# Nanobody mutations against a Burkholderiaceae phage tail assembly protein

This site posed a problem of mixed chemistry. A binder had to cover a patch of phenylalanine, methionine and valine side chains while also satisfying the polar backbone of an exposed strand and a helix end, with charged residues around the rim. The target was a phage tail assembly protein from Burkholderiaceae, possibly a single domain of it, and the binder was a 115-residue nanobody. All structures and binding effects described here were computational predictions, not measurements.

Target sequence: MSETKQGTMVDESGEVIVPLSKPLIDQEGKSHDKLVLKDPDTTTFVKIGDPFRMVPVDDGRSSSVELNRDRLLSYVSAVTGIHRPLLLTMSRKDISAVTDKMFSFFG

Starting nanobody: QVQLVESGGGLVQAGGSLRLSCAASGFTFPIYTMAWYRQAPGKEREWVAAINILTKSKKYADSVKGRFTISRDNAKNTVYLQMNSLKPEDTAVYYCYVFGRMVYWGQGTQVTVSA

Residues are numbered sequentially along each chain, without an antibody numbering scheme. In the starting model, the binder's CDR1 and CDR2 loops gathered around the target's C-terminal helix, while CDR3 covered the hydrophobic patch and ran along the strand holding target Ser63 and Val65. Every mutation was made in the binder, and each step was compared with the current lead, the best design up to that point.

## Lys56Glu

Lys56Glu made the modelled interaction much weaker, leaving no reliable binding arrangement. The CDR2 lysine had made no persistent contact with the target, so lost contacts did not explain this. Target Glu3 lay nearby in the earlier pose, and repulsion between the two acids was one possible cause.

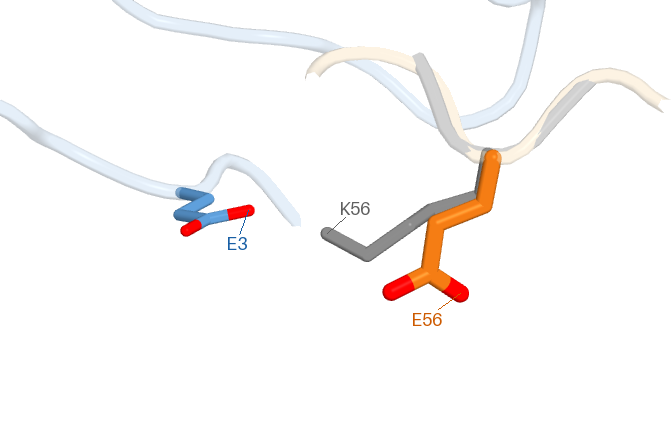
Lys56Glu laid onto the earlier pose near target Glu3, with the old side chain in gray, the new one in orange and target residues in blue. In every panel, a dashed line is a polar contact in that particular model; a bond that most other predictions lack is treated as absent in the text.

## Gly100Val

Gly100Val ranked far lower. The CDR3 glycine had only grazed target Val65 and Phe103, and the variant could not be placed with confidence. Glycine permits backbone angles that a beta-branched residue resists, so valine may have distorted the loop.

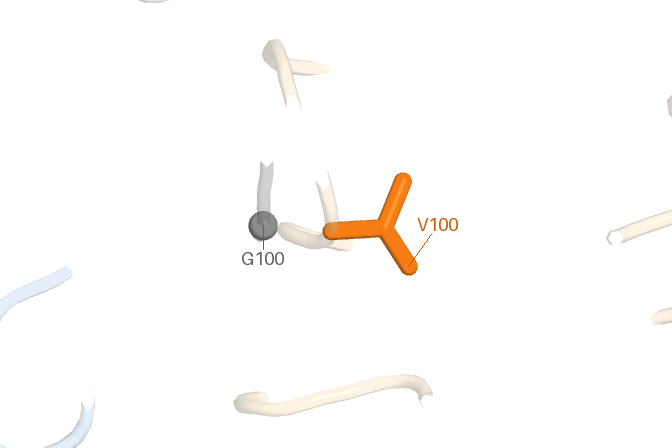
Gly100Val laid onto the earlier pose, with no target residue close enough to be drawn.

## Tyr32Leu+Phe99Gly

This pair was predicted to be very harmful. In CDR1, Tyr32 had rested against target Phe103 and Ser104, while Phe99 in CDR3 had nestled among target Phe52, Met54, Phe103, Phe106 and Gly107. Removing both rings probably emptied much of the hydrophobic interface, and no dependable pose remained. The two effects could not be separated.

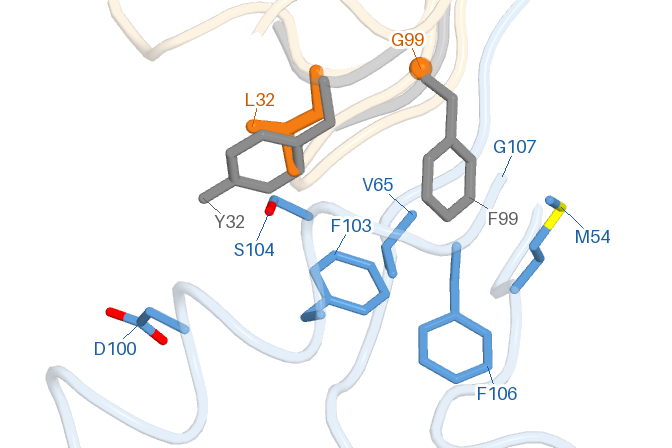
Tyr32Leu+Phe99Gly laid onto the earlier pose, with target residues including Met54, Phe103, Ser104 and Phe106.

## Tyr32Leu+Phe99His

Tyr32Leu+Phe99His also ranked far below the current lead, with its placement uncertain. Histidine kept a ring at binder position 99, but a smaller, more polar one that plausibly suited the target's phenylalanines poorly. The loss of the binder's Tyr32 may have contributed as well.

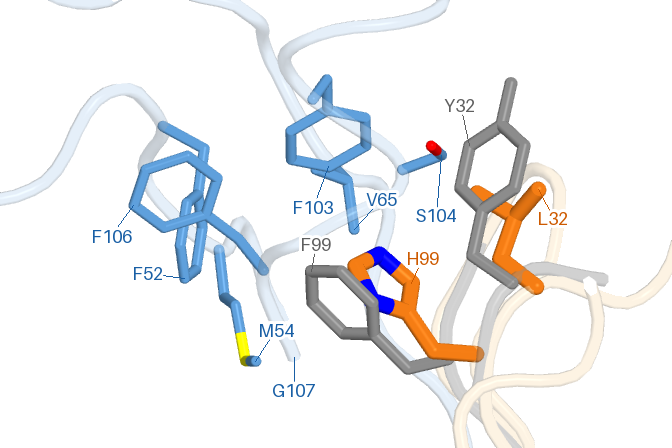
Tyr32Leu+Phe99His laid onto the earlier pose, with target residues including Phe52, Met54, Phe103 and Phe106.

## Asn52Trp+Phe99Tyr

With Asn52Trp+Phe99Tyr, the modelled interaction got far weaker and lost its defined geometry. Asn52 in CDR2 had hydrogen-bonded to the backbone of target Ser104, a bond that bulky tryptophan was unlikely to reproduce. The tyrosine meanwhile brought a hydroxyl into the hydrophobic patch. Either could have been responsible.

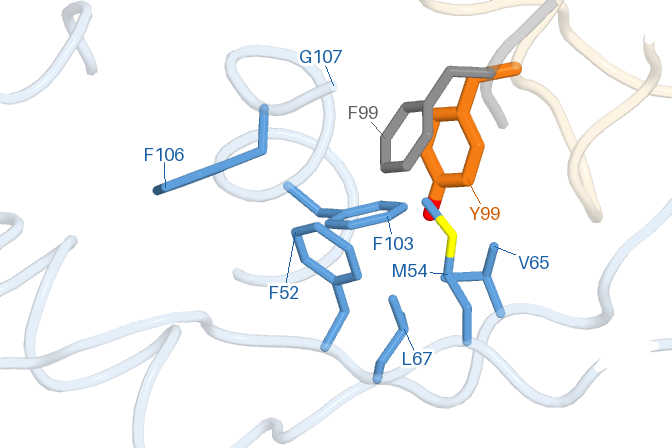
The Phe99Tyr mutation of this pair laid onto the earlier pose, with target residues including Phe52, Met54, Val65 and Phe106.

## Leu54Phe

Leu54Phe ranked lower, though by less than the preceding variants. The CDR2 leucine had lain against target Val10 and Val16, and the phenylalanine version had no trustworthy pose. Both residues are hydrophobic, which suggested that shape mattered beside these valines.

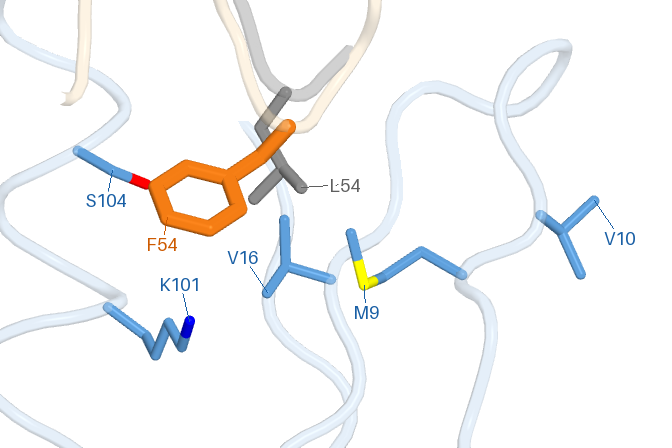
Leu54Phe with target residues including Val10, Val16, Lys101 and Ser104.

## Thr55Val

The prediction for Thr55Val was strongly harmful. Thr55 in CDR2 had sat against target Gly14 and Phe105, and the variant found no convincing placement. Valine is nearly the same shape, so those contacts offered little explanation. The threonine hydroxyl may have helped to organize the loop.

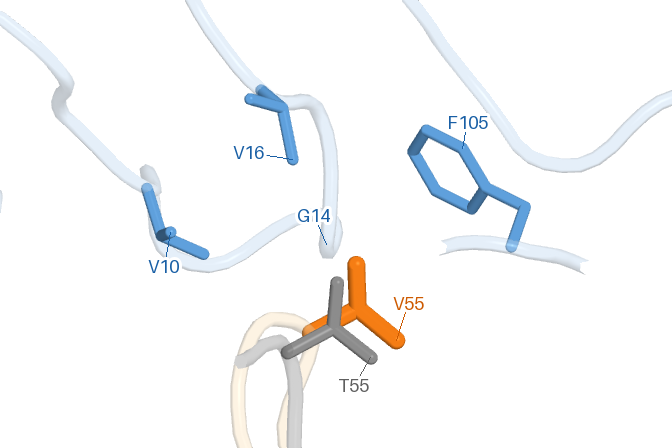
Thr55Val laid onto the earlier pose beside target Val10, Gly14, Val16 and Phe105.

## Thr33Ala

Thr33Ala weakened the modelled interaction sharply, and the pose became unreliable. This CDR1 threonine had only brushed target Phe106 and Gly107, too little to account for so large a loss. It may have supported neighbouring binder residues or supplied a polar group near the target's chain end.

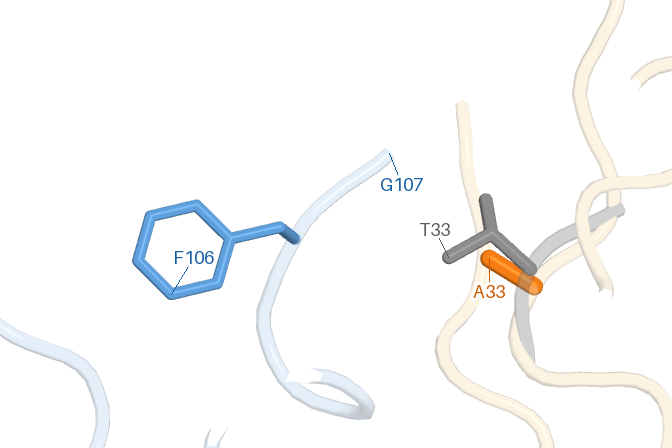
Thr33Ala laid onto the earlier pose beside target Phe106 and Gly107.

## Tyr97His+Phe99Leu

The Tyr97His+Phe99Leu variant fell far down the ranking and had no settled pose. Tyr97, at the base of CDR3, had made only glancing contact with target Met54. Leucine kept binder position 99 hydrophobic but lacked the flat face that had met the target's aromatic cluster. That was a plausible cause, although the histidine could not be excluded.

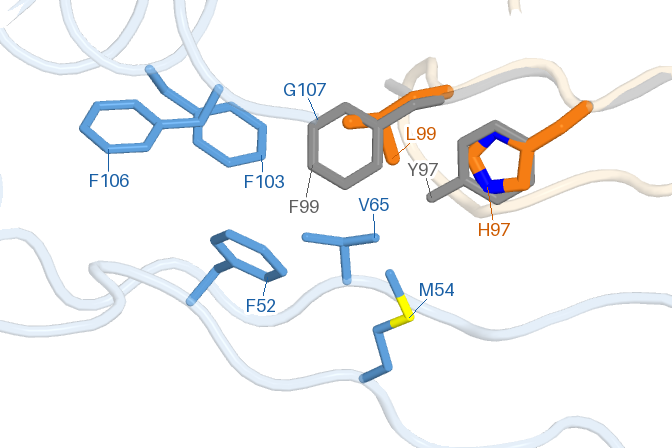
Tyr97His+Phe99Leu laid onto the earlier pose, with target residues including Phe52, Met54, Phe103 and Phe106.

## Leu54Pro

Leu54Pro was predicted to be highly harmful, with no credible complex. Proline would reach less far toward target Val10 and Val16 and would constrain the CDR2 backbone. Together with Leu54Phe, this suggested that leucine's size and flexibility fitted the spot.

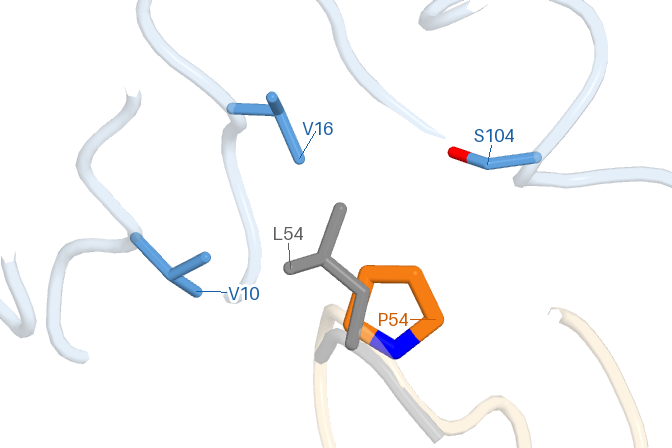
Leu54Pro laid onto the earlier pose beside target Val10, Val16 and Ser104.

## Tyr104Phe

Tyr104Phe was predicted to be harmless, ranking about level with the current lead. The new CDR3 ring lay against target Ser62 as the old one had, so the hydroxyl appeared dispensable. Elsewhere, binder Leu54 traded target Val16 for Ser104, and binder Met102 lost touch with target Ser63. The mutation was not kept.

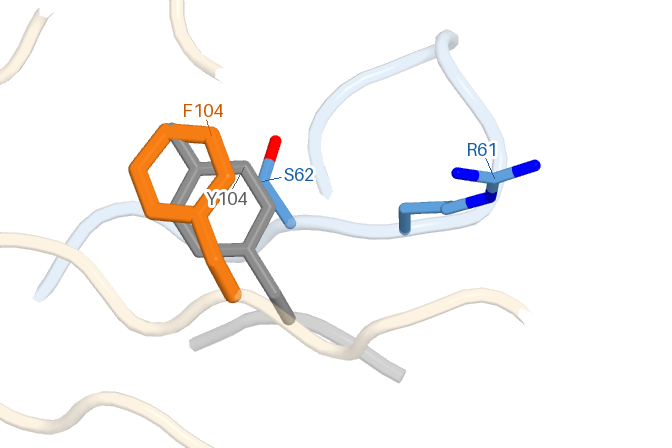
Tyr104Phe beside target Arg61 and Ser62.

## Phe99Tyr

On its own, Phe99Tyr made the modelled interaction much weaker and left the binder's position unresolved. The only addition was a hydroxyl, which probably either crowded the pocket around target Phe52, Met54 and Phe106 or was buried without a partner. This mutation could have been enough to explain the earlier result for Asn52Trp+Phe99Tyr.

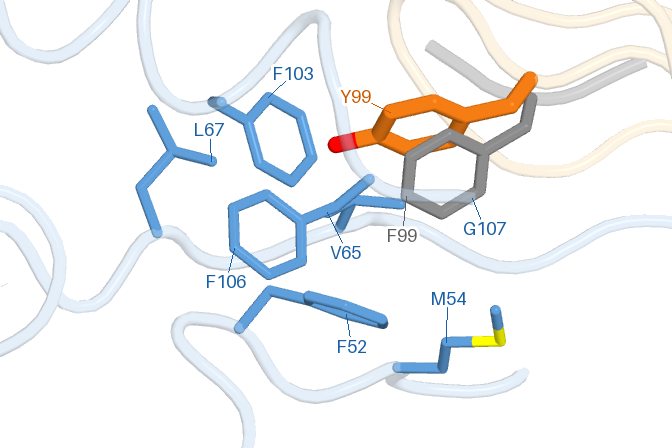
Phe99Tyr laid onto the earlier pose, with target residues including Phe52, Met54, Phe103 and Phe106.

## Asn52Arg

Asn52Arg ranked higher and became the current lead. Where the asparagine had bonded to the backbone of target Ser104, arginine hydrogen-bonded to the backbone of target Phe105, Phe106 and Gly107 and leaned against Phe106. Binder Thr33 also gained a hydrogen bond to the backbone of target Phe106 and contact with Gly107. The end of a helix exposes carbonyl oxygens, which likely suited a long, positively charged hydrogen-bond donor.

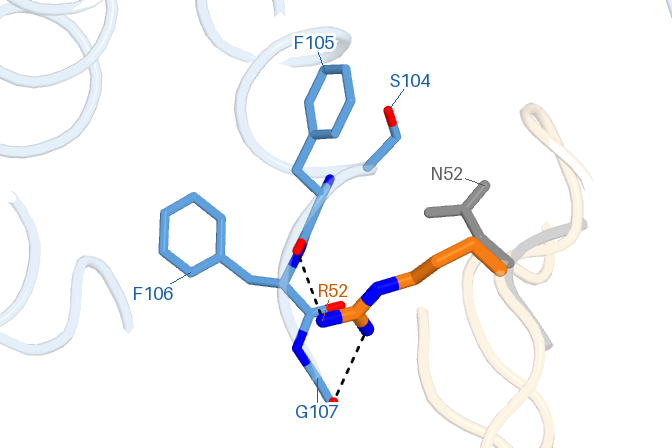
Asn52Arg beside target Ser104, Phe105, Phe106 and Gly107.

## Tyr32Asn+Arg52Leu

Against the new lead, Tyr32Asn+Arg52Leu was predicted to be very harmful, and no well-defined pose survived. The leucine side chain could not replace arginine's hydrogen bonds to the target's terminal backbone, and asparagine offered less surface than tyrosine to target Phe103 and Ser104. Both losses may have mattered.

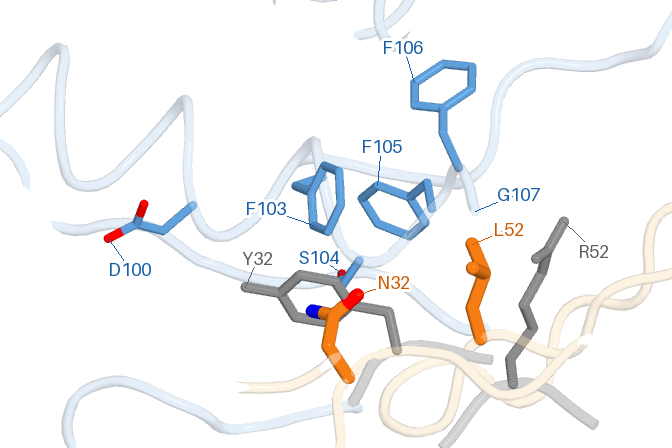
Tyr32Asn+Arg52Leu with target residues including Phe103, Ser104, Phe105, Phe106 and Gly107.

## Val103Ala+Tyr104His

The modelled interaction got stronger with Val103Ala+Tyr104His, and both CDR3 mutations were carried forward. Alanine preserved valine's contact with target Met54 and its backbone-to-backbone hydrogen bond with target Ser63. Histidine formed a hydrogen bond to target Ser62, which tyrosine had merely rested against, and also met target Arg61.

Binder Phe99 gained contact with target Val65, while binder Met102 drew back from target Ser63 and Ser64, and binder Thr33 from target Gly107. A small polar ring seemed well matched to this polar edge, but neither mutation was tested alone.

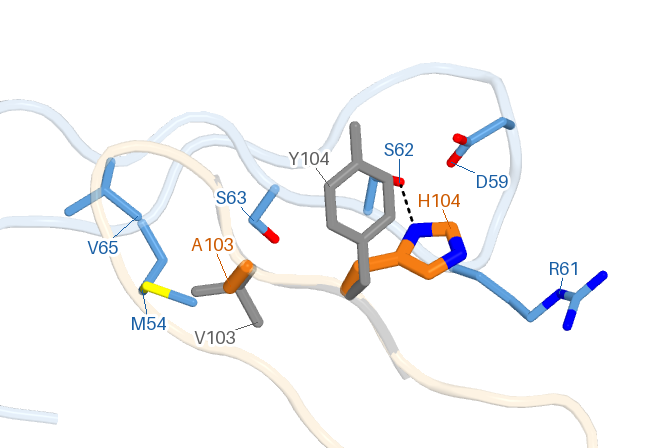
Val103Ala+Tyr104His with target residues including Met54, Arg61, Ser62 and Ser63.

## Tyr32Asp+Met102Thr

Tyr32Asp+Met102Thr ranked far lower and could not be positioned reliably. Aspartate replaced the ring lying against target Phe103 and Ser104 with a negative charge, not far from target Asp100. By then, Met102 in CDR3 had only skimmed target Val57, Ser62, Ser63 and Val65. The aspartate was therefore the likelier cause, though this remained an inference.

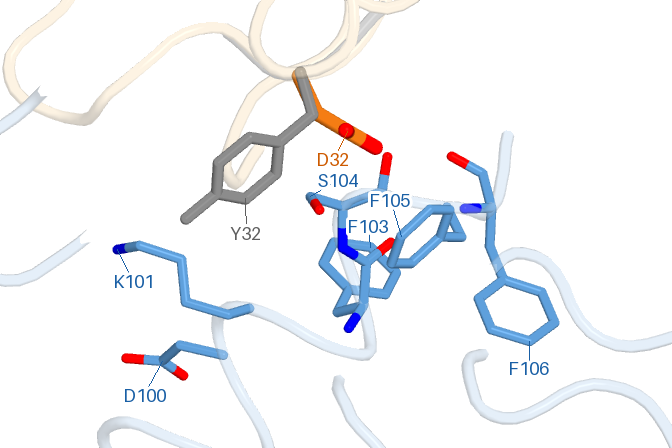
The Tyr32Asp mutation of this pair laid onto the earlier pose, with target residues including Asp100, Phe103 and Ser104.

## Gly100Ile

Gly100Ile left the modelled interaction far weaker, with no dependable pose. The glycine's light contact with target Val65 and Phe103 might have looked like a gap to fill. Yet isoleucine fared as valine had, suggesting that CDR3 lacked either the room or the backbone geometry for a branched side chain there.

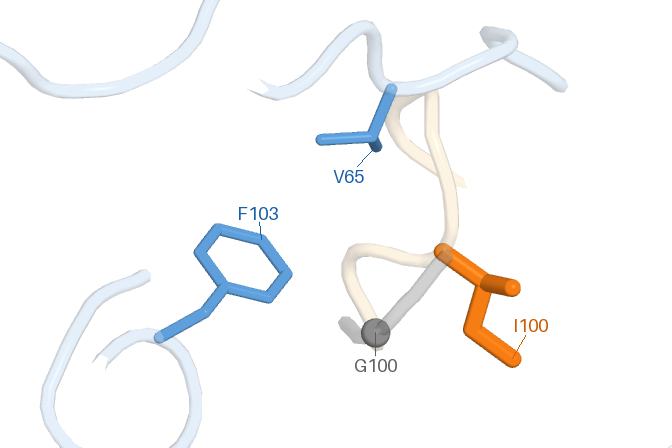
Gly100Ile laid onto the earlier pose beside target Val65 and Phe103.

## Lys56Asn+Arg101Phe

Lys56Asn+Arg101Phe was predicted to be helpful, and the variant became the current lead. Arg101 in CDR3 had touched target Leu67 but had placed its positive charge close to target Arg69. Phenylalanine removed that charge, retained the Leu67 contact and the backbone hydrogen bond with target Val65, and reached target Asp100 and Phe103.

Binder Asn56, like the lysine, made no lasting contact, so the phenylalanine was the more plausible source of the gain, although it was not isolated. The result also suggested that Lys56Glu had suffered from the added acid more than from losing lysine. Elsewhere, binder Arg52 shifted its contact from target Phe106 to Phe105 and lost its bond to Gly107, while binder Thr55 lost contact with target Phe105.

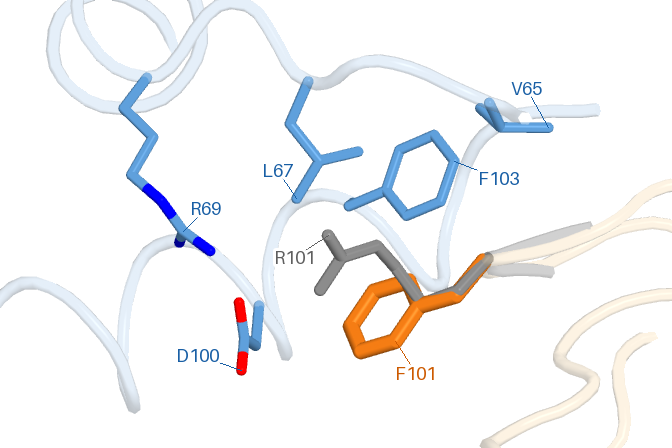
Lys56Asn+Arg101Phe, showing the Arg101Phe site beside target Val65, Leu67, Arg69, Asp100 and Phe103.

## Phe99Tyr+His104Phe

Phe99Tyr+His104Phe ranked far below the current lead, and its binding geometry was uncertain. A phenylalanine side chain could not make histidine's hydrogen bonds to target Ser62 and the backbone of target Arg61. However, phenylalanine had been harmless at that position in the starting design, whereas Phe99Tyr alone had been very harmful, so the hydroxyl in the hydrophobic pocket was the main suspect.

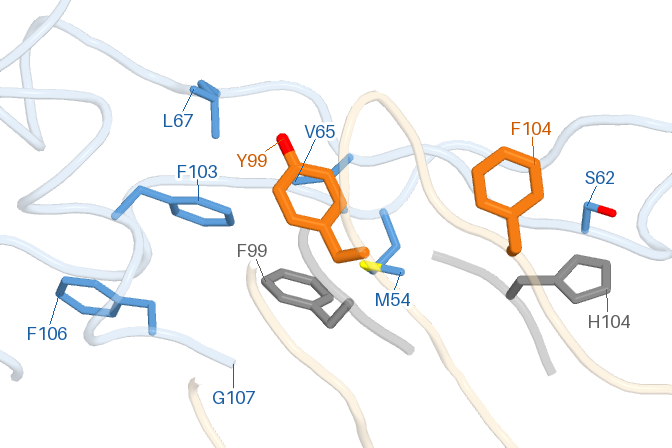
Phe99Tyr+His104Phe with target residues including Met54, Ser62, Val65, Phe103 and Phe106.

## The resulting design

The best design overall carried Asn52Arg+Lys56Asn+Arg101Phe+Val103Ala+Tyr104His. It ranked far higher than the starting nanobody, and its predicted interface was moderately confident.

Final nanobody: QVQLVESGGGLVQAGGSLRLSCAASGFTFPIYTMAWYRQAPGKEREWVAAIRILTNSKKYADSVKGRFTISRDNAKNTVYLQMNSLKPEDTAVYYCYVFGFMAHWGQGTQVTVSA

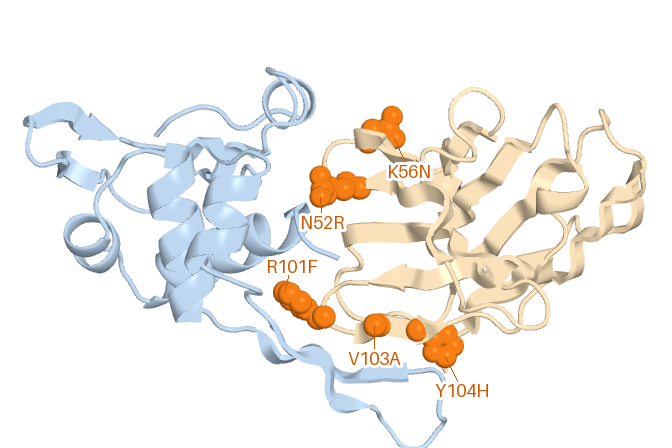
The whole final complex, with the target in pale blue, the binder in pale orange and the side chains that differ from the start as orange spheres.

## What the target wants from a binder

The predictions favored an aromatic centre with well-placed polar groups around it. Binder Phe99 filled the pocket formed by target Phe52, Met54, Val65, Phe103, Phe106 and Gly107, and every variant that replaced it ranked far lower. Binder Phe101 extended this surface toward target Leu67 and Phe103 without putting a positive charge near target Arg69. Binder Tyr32 covered target Phe103 and Ser104, though its replacements were only tested in pairs.

At the helix end, the models preferred a long cationic donor at binder position 52. In the final complex, that arginine bonded to the backbone of target Phe105 and formed a salt bridge with target Asp39. Along the strand edge, the backbones of binder Phe101, Ala103 and Trp105 paired with those of target Val65, Ser63 and Arg61. Alanine sufficed at binder position 103, and histidine at binder position 104 supplied hydrogen bonds to target Arg61 and Ser62.

The predictions also favored keeping binder Thr33, Leu54, Thr55 and Gly100, even where their contacts looked minor. They argued against a hydroxyl on the binder's Phe99 ring, branched side chains at its position 100, phenylalanine or proline at its position 54, and glutamate at its position 56.